The target was a bacterial Fido domain-containing protein.

Target sequence: MARSGKSIIHYLSEAEIIAINEEMVSEFGGIHGVRDLTLLRSAIGRPQMSVGFQDAYKSLFDKAAALLHSIINNHPFLDGNKRTSLFSAISFLERNKWSVEFKRKEAVKFTRKAHNEDYSVEQISKWLKEHSVKISP

Starting minibinder sequence: DYYEEAKKAYKKFQKDYKKVIKLEVRYLIIRLFYSDDDDDDDDTKKKLKKIDKKIKKALKKLKKSAKKFKKAYDKYLKYKLKLQQ

A model of the two together, with the target as the first chain:
């Protein structure tokens, strides 16, 4: 593996995304639990998908958006899927040195629209990029 | 036995890992959902500072339990390999 030719991307684990959902349900209400583990694993794997030995989602923002899009649409949890999708994408970006910054009203509005209006990965990626600032080393 | 010791250490490691994630998510909730007004509320800054200290403490615990699990798992593997000889 060529260490110098490729930056390392830090992905969220299944355990981490389940823990995010547990916190969303604890804070905002609902029933704890995974509704469909297969759909959850599909969502978690999407940012790392390959086409012809190349990533299907190339930028960090495309990867974060794919994660958000997949959780919100696959509905893998009993409750909190919208919030879990957003906070999972944020956590992924922050693990990879991008701070996501927005006002609460903007985040609520965006998440509601992304679900209700069936936003594409590209639309979600653009929103995330516009609301992210690189964390200095 | 070695297997049970490794299993116990893994459970402790998982618990410590979950604690870190819980605190990091709480930090994000406060930062993003409770500090959206014009004033940078001193109470919000205090809460974030408190949670940041808790995160640092939780990361120290996680580092310890991860190391203990690795040691216990390595002992289990050595024992298992010895039985194959």
């Amino acid at each position: 593996m060529a260490r110098s030719g490729k930056s390392i991307i830090h992905y969220l684990s299944e355990a981490e995304i389940i823990a995010i959902n547990e916190e969303m349900v604890s804070e905002f209400g609902g029933i704890h639990g995974v509704r469909d583990l297969t759909l959850l694993r599909s969502a978690i794997g999407r940012p790392q998908m390959s086409v012809g030995f190349q990533d299907a989602y190339k930028s960090l923002f495309d990867k974060a958006a794919a994660l958000l899009h997949s959780i919100i649409n696959n509905h893998p949890f009993l409750d909190g899927n919208k919030r879990t999708s957003l906070f999972s994408a944020i956590s992924f970006l922050e693990r990879n040195k991008w701070s996501v910054e927005f006002k609460r009203k903007e985040a609520v509005k965006f998440t509601r629209k992304a679900h209700n209006e069936d936003y594409s990965v590209e639309q979600i990626s653009k929103w995330l990029k516009e609301h992210s600032v690189k964390i200095s080393p | 036995d070695y297997y049970e010791e490794a299993k116990k250490a893994y459970k402790k490691f998982q618990k410590d890992y979950k604690k870190v994630i819980k605190l990091e998510v709480r930090y994000l909730i406060i930062r993003l959902f409770y500090s959206d007004d014009d004033d940078d509320d001193d109470d919000t800054k205090k809460k974030l500072k408190k949670i940041d200290k808790k995160i640092k403490k939780a990361l120290k615990k996680l580092k310890k339990s991860a190391k203990k699990f690795k040691k216990a798992y390595d002992k289990y593997l050595k024992y298992k390999l010895k039985l194959q000889q």

Every structure and outcome described here was computed, and none has been confirmed by experiment.

The first candidate changed binder Asp36 to Pro and Asp43 to Lys. Asp36, in a loop, formed a salt bridge with target Arg104, while Asp43, in helix 2, had no stable target contact. The variant was predicted to associate less readily than its parent, the starting design, and was dropped. Neither new residue engaged the target, so the lost salt bridge may explain the decline.

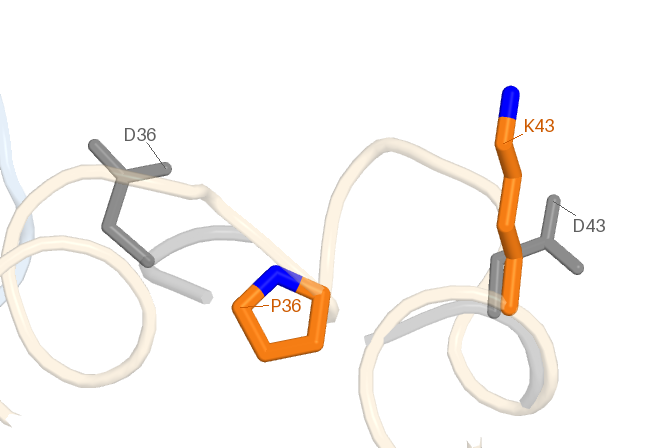
Asp36 to Pro and Asp43 to Lys, with old side chains gray and new ones orange; target residues, blue in close-ups, are too distant to appear here. Dashes in these pictures mark polar contacts in a single prediction; some don't hold up in repeat predictions, and the text doesn't count them.

The next substitutions were Arg31 to Ile and Tyr34 to Asn, in binder helix 1. Arg31 had paired with target Glu94 and hydrogen-bonded to the Val100 backbone, and Tyr34 had hydrogen-bonded to target Glu27. With both installed, the design was expected to be a far inferior binder. It could not be placed reliably on the target, perhaps because those polar anchors were gone.

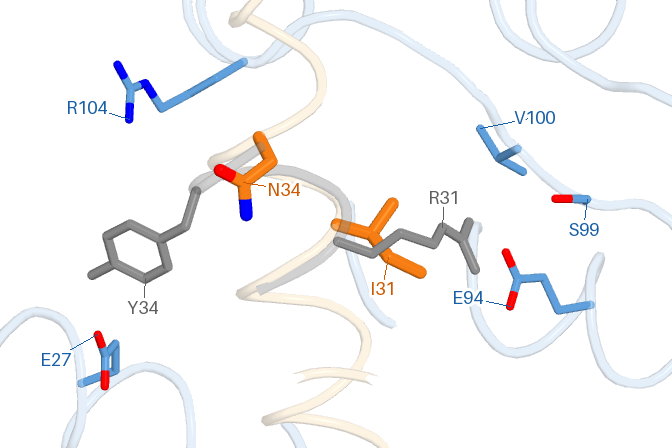
Arg31 to Ile and Tyr34 to Asn, overlaid on the parent's pose near target Glu27, Glu94 and Val100.

Binder Val25 to Met came with Phe33 to Trp. Val25 had rested on target Ile20 and Glu23, and Phe33 on target Phe28, Phe87 and Arg104. In silico, this looked like an upgrade, and it became the parent. Met25 additionally reached target Met24 and Phe87, while Trp33 added target Phe102, Ala107 and Val108. Together, the larger side chains probably covered this hydrophobic surface more fully.

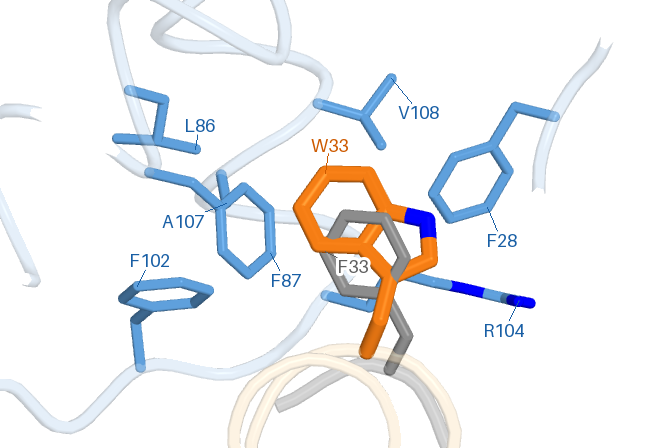
Phe33 to Trp among target Phe28, Phe87, Phe102, Arg104, Ala107 and Val108.

Binder Ile29 to Thr and Leu32 to Asn followed. Ile29 had touched target Met24, Glu27, Phe28 and Phe87, and Leu32 had touched target Ile90 and Phe102. The variant was predicted to bind far less tightly than the parent. No dependable binding mode emerged, suggesting that this oily patch accommodated small polar side chains poorly.

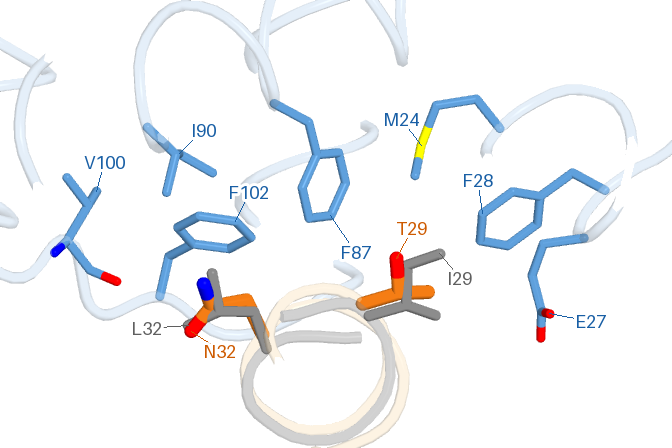
Ile29 to Thr and Leu32 to Asn near target Met24, Phe28, Phe87, Ile90 and Phe102.

Another candidate combined binder Ile29 to Val, on that same patch, with Asp36 to Tyr. In this parent, Asp36 touched target Lys103 and hydrogen-bonded to the Arg104 backbone. Modelling suggested that the pair greatly hindered recognition. Val29 kept the hydrophobic contacts but lost target Glu27, and Tyr36 found no lasting partner. Releasing the loop may have been the costlier change.

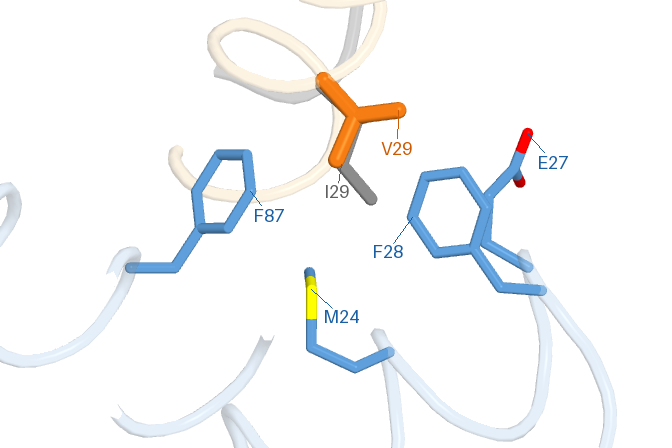
Ile29 to Val beside target Met24, Glu27, Phe28 and Phe87.

Binder Tyr17 to Leu was paired with Lys61 to Pro. Tyr17 had leaned on and hydrogen-bonded to target Glu16, whereas Lys61, in helix 2, made no persistent contact. The modelled interface was plausibly more stable, and both substitutions were carried forward. Leu17 touched target Ala15 and Glu16, and binder Ile21 gained target Ile20. Closer packing may have helped, although an indirect effect of Pro61, which stayed off the interface but could bend its helix, was not excluded.

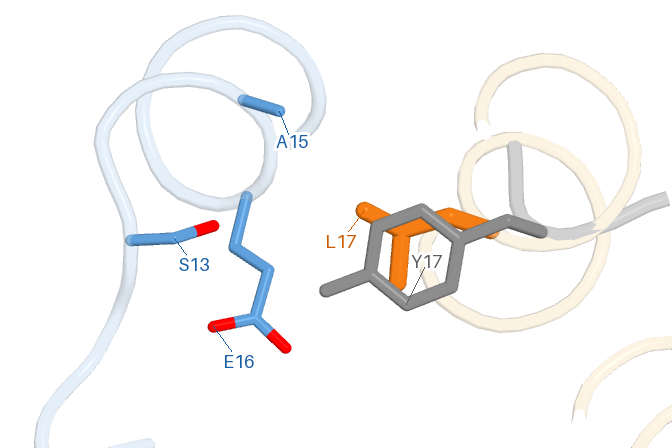
Tyr17 to Leu beside target Ser13, Ala15 and Glu16.

Next came binder Ile21 to Lys and Leu32 to Tyr. Ile21 had covered target Glu16, Ala19 and Ile20, and Leu32 lay on target Ile90 and Phe102. The variant was computed to associate much less readily than the parent. Lys21 formed a salt bridge with target Glu16 but approached the target's positive Arg95. Tyr32 hydrogen-bonded to target Glu94, Ser99 and the Val100 backbone, while binder Arg31 lost its bond to that backbone and binder Met25 and Ile29 lost some packing. Repulsion and crowding probably outweighed the new bonds.

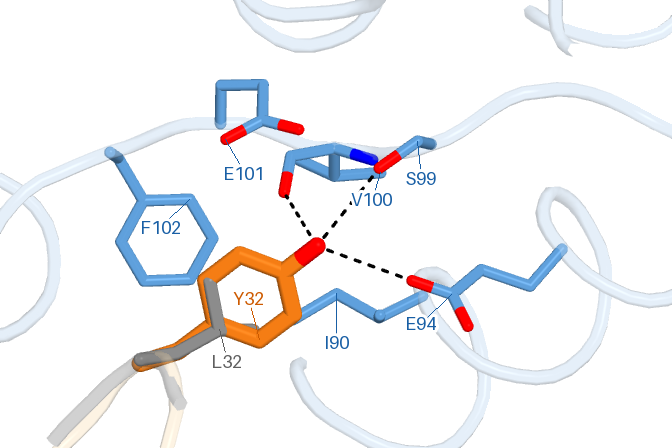
Leu32 to Tyr near target Ile90, Glu94, Ser99, Val100 and Phe102.

Binder Ile21 to Val and Met25 to Val shortened side chains that both touched target Ile20. With these installed, the design was expected to be a roughly equivalent binder, and the parent stayed. Val21 lost target Ile20, Val25 lost target Met24 and Phe87, and binder Tyr34 settled against target Glu27. Tolerance of valine at position 25 hinted that Trp33 had supplied much of the earlier gain.

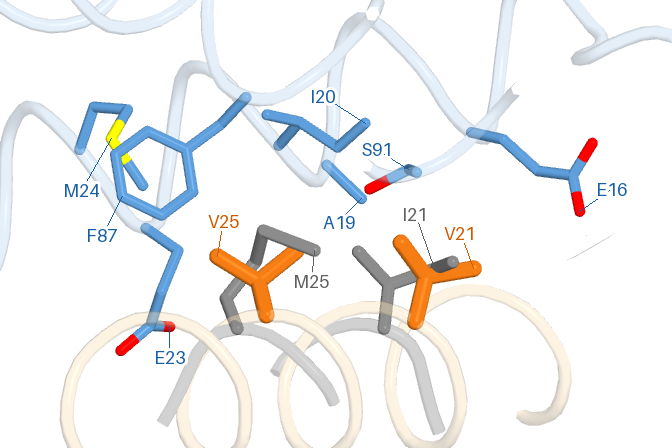
Ile21 to Val and Met25 to Val near target Ala19, Ile20, Met24 and Phe87.

Binder Leu17 to Met was tried with Arg31 to Ser. Leu17 had touched target Ala15 and Glu16, and Arg31 now held target Glu94, Glu101 and the Val100 backbone. Computationally, this looked like a severe downgrade. The binder's placement became uncertain, most likely because serine lacked arginine's reach and charge.

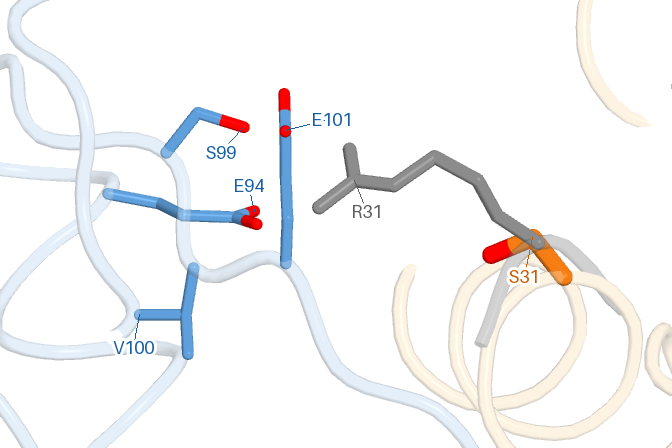
Arg31 to Ser near target Glu94, Ser99, Val100 and Glu101.

Binder Arg31 to Glu and Leu32 to Gln altered that same arginine and its neighbour on target Ile90 and Phe102. The variant was expected to bind much more weakly than the parent. No trustworthy complex was obtained. Glutamate would presumably repel the target's acidic residues, while glutamine would put a polar group on a hydrophobic surface.

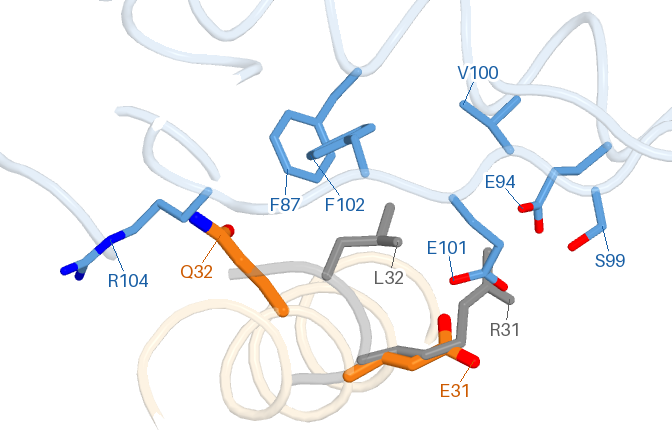
Arg31 to Glu and Leu32 to Gln, overlaid on the parent's pose near target Glu94, Glu101 and Phe102.

Binder Gln14 to Ile accompanied Ile21 to Thr. Gln14 had only grazed target Ala15, and Ile21 lay against target Glu16, Ala19 and Ile20. The model suggested enhanced recognition, and this candidate became the parent. Ile14 packed against target Ala15, Thr21 gave up target Ile20, and binder Lys18 and Lys22 both gained target Ala19. A nonpolar residue at 14 and a smaller one at 21 may together have seated the helix better.

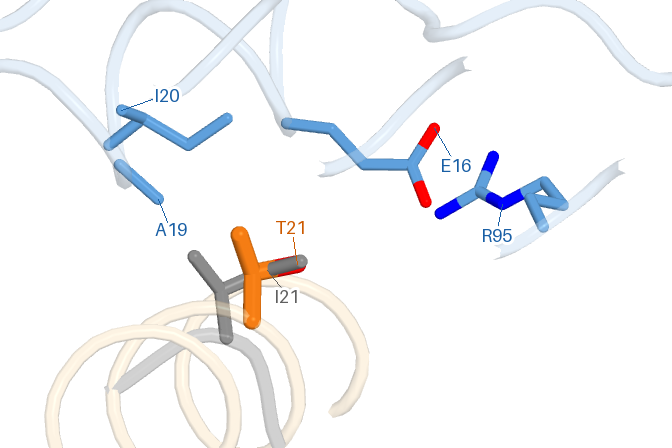
Ile21 to Thr near target Glu16, Ala19, Ile20 and Arg95.

Binder Leu17 to Tyr and Thr21 to Lys replaced residues touching target Glu16 and, for Thr21, target Ala19. The predicted interface was much less stable. Tyr17 hydrogen-bonded to target Ser13 and Glu16, and Lys21 again paired with Glu16 while nearing target Arg95. Binder Ile14 lost its packing and Lys18 its salt bridge to target Glu22, so the longer side chains apparently disturbed their neighbours.

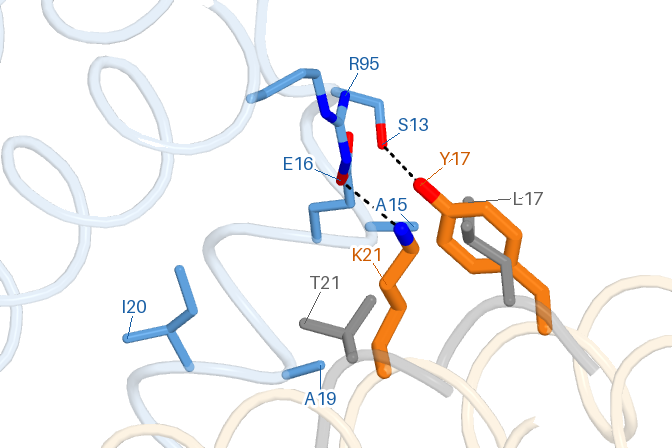
Leu17 to Tyr and Thr21 to Lys near target Ser13, Glu16 and Arg95.

Binder Asp37 to Glu was combined with Lys80 to Leu. Asp37, in the loop, had a salt bridge to target Lys103, while Lys80, in helix 2, had no regular partner. The variant was predicted to associate about as readily as the parent, which was retained. Glu37 kept the bridge and also lay against Lys103, and Leu80 stayed clear. Preserving the charge seemed sufficient.

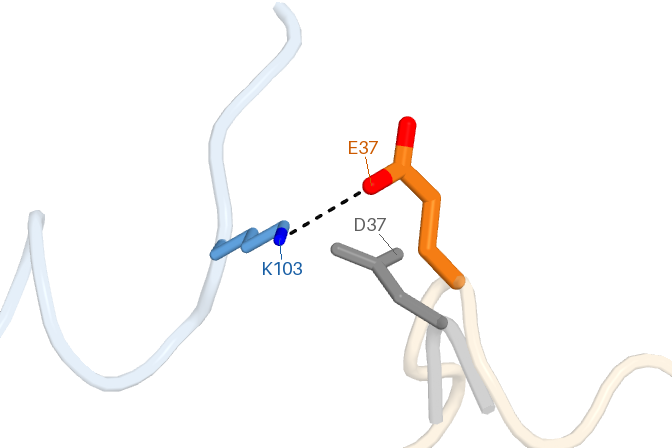
Asp37 to Glu beside target Lys103.

Binder Met25 to Ile and Ile29 to Val changed residues that shared target Met24 and Phe87. With both in place, the design was modelled as a comparable binder and was not adopted. Both lost Met24 and Ile25 also lost Phe87, while binder Trp33 gained target Leu86. Modest hydrophobic swaps seemed tolerable, which pointed toward Asp36 to Tyr as the problem in the earlier Val29 candidate.

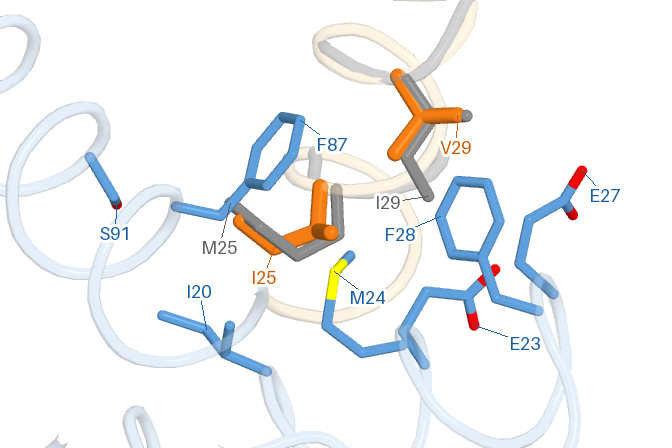
Met25 to Ile and Ile29 to Val near target Ile20, Met24, Phe28 and Phe87.

Binder Lys18 to Phe came with Leu32 to Tyr. Lys18 had touched target Ala15 and Ala19 and paired with Glu22, and Leu32 had touched target Ile90, Glu101 and Phe102. In silico, this looked like a large downgrade. Phe18 spread onto target Ile18 but could form no salt bridge, and Tyr32 again took the target Val100 backbone bond from binder Arg31. That repetition suggested tyrosine was too bulky here, though it was never tested alone.

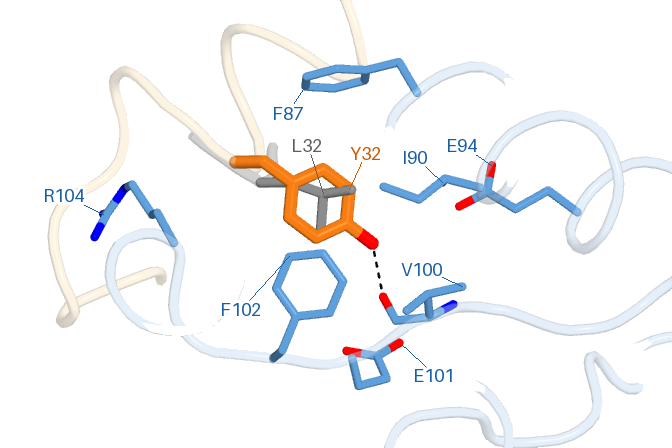
Leu32 to Tyr near target Phe87, Ile90, Val100 and Phe102.

Binder Lys22 to Arg and Arg26 to Val replaced the salt-bridge partners of target Glu22 and Glu23, respectively. The variant was expected to bind about as well as the parent, which remained in place. Arg22 paired with Glu23 and hydrogen-bonded to target Ser26, while Val26 still touched Glu23. The new arginine may have compensated for the one removed.

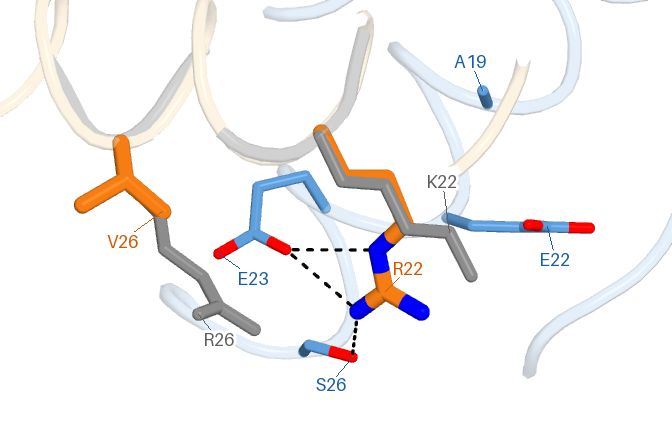
Lys22 to Arg and Arg26 to Val near target Ala19, Glu22, Glu23 and Ser26.

Binder Thr21 to Tyr was paired with Arg31 to His. Thr21 had sat on target Glu16 and Ala19, and Arg31 had held target Glu94, Val100 and Glu101. Modelling suggested that recognition was badly hindered. With no reliable placement, contacts could not explain the result, but tyrosine may have been too large, and histidine too short and too weakly charged.

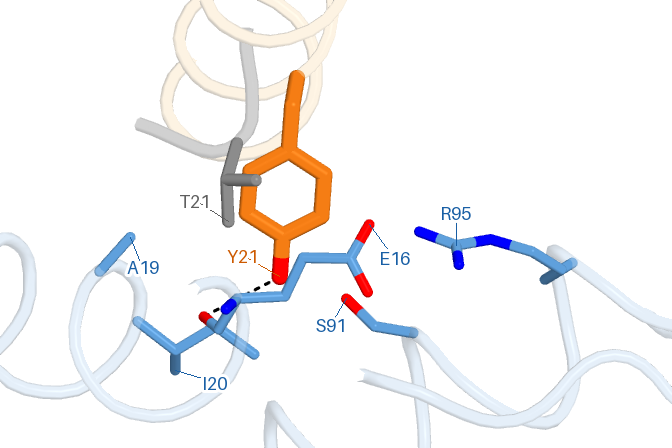
Thr21 to Tyr near target Glu16, Ala19, Ile20, Ser91 and Arg95.

The best design carried Gln14 to Ile, Tyr17 to Leu, Ile21 to Thr, Val25 to Met, Phe33 to Trp and Lys61 to Pro. It was predicted to bind far better than the starting design, with a confidently modelled interface.

Final sequence: DYYEEAKKAYKKFIKDLKKVTKLEMRYLIIRLWYSDDDDDDDDTKKKLKKIDKKIKKALKPLKKSAKKFKKAYDKYLKYKLKLQQ

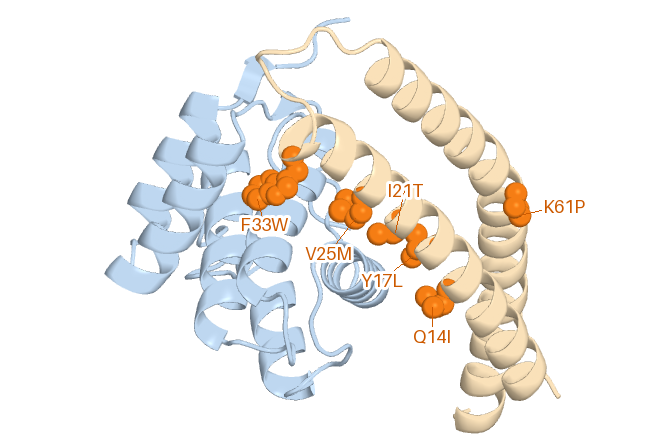
The final complex, with the target pale blue, the binder pale orange and the substituted side chains as orange spheres.

For this target, the predictions favored a helix laying hydrophobic side chains at binder positions 25, 28, 29, 32 and 33 across target Met24, Phe28, Phe87, Ile90 and Phe102. Leucine suited 32 and tryptophan suited 33, while 25 and 29 accepted other aliphatic residues. Arg31 appeared to be the key polar anchor, reaching target Glu94, Glu101 and the Val100 backbone. Around this core, the favored design had aliphatic residues at 14 and 17, a compact residue at 21, positive charges at 18, 22 and 26 facing target Glu22 and Glu23, and an acidic loop beside target Lys103 and Arg104.

Although substitutions always came in pairs, the predictions argued against replacing binder Arg31 or Asp36, placing lysine or tyrosine at 21, or putting tyrosine or a polar amide at 32. New hydrogen bonds offered no predicted net benefit when they came at the expense of established anchors and packing.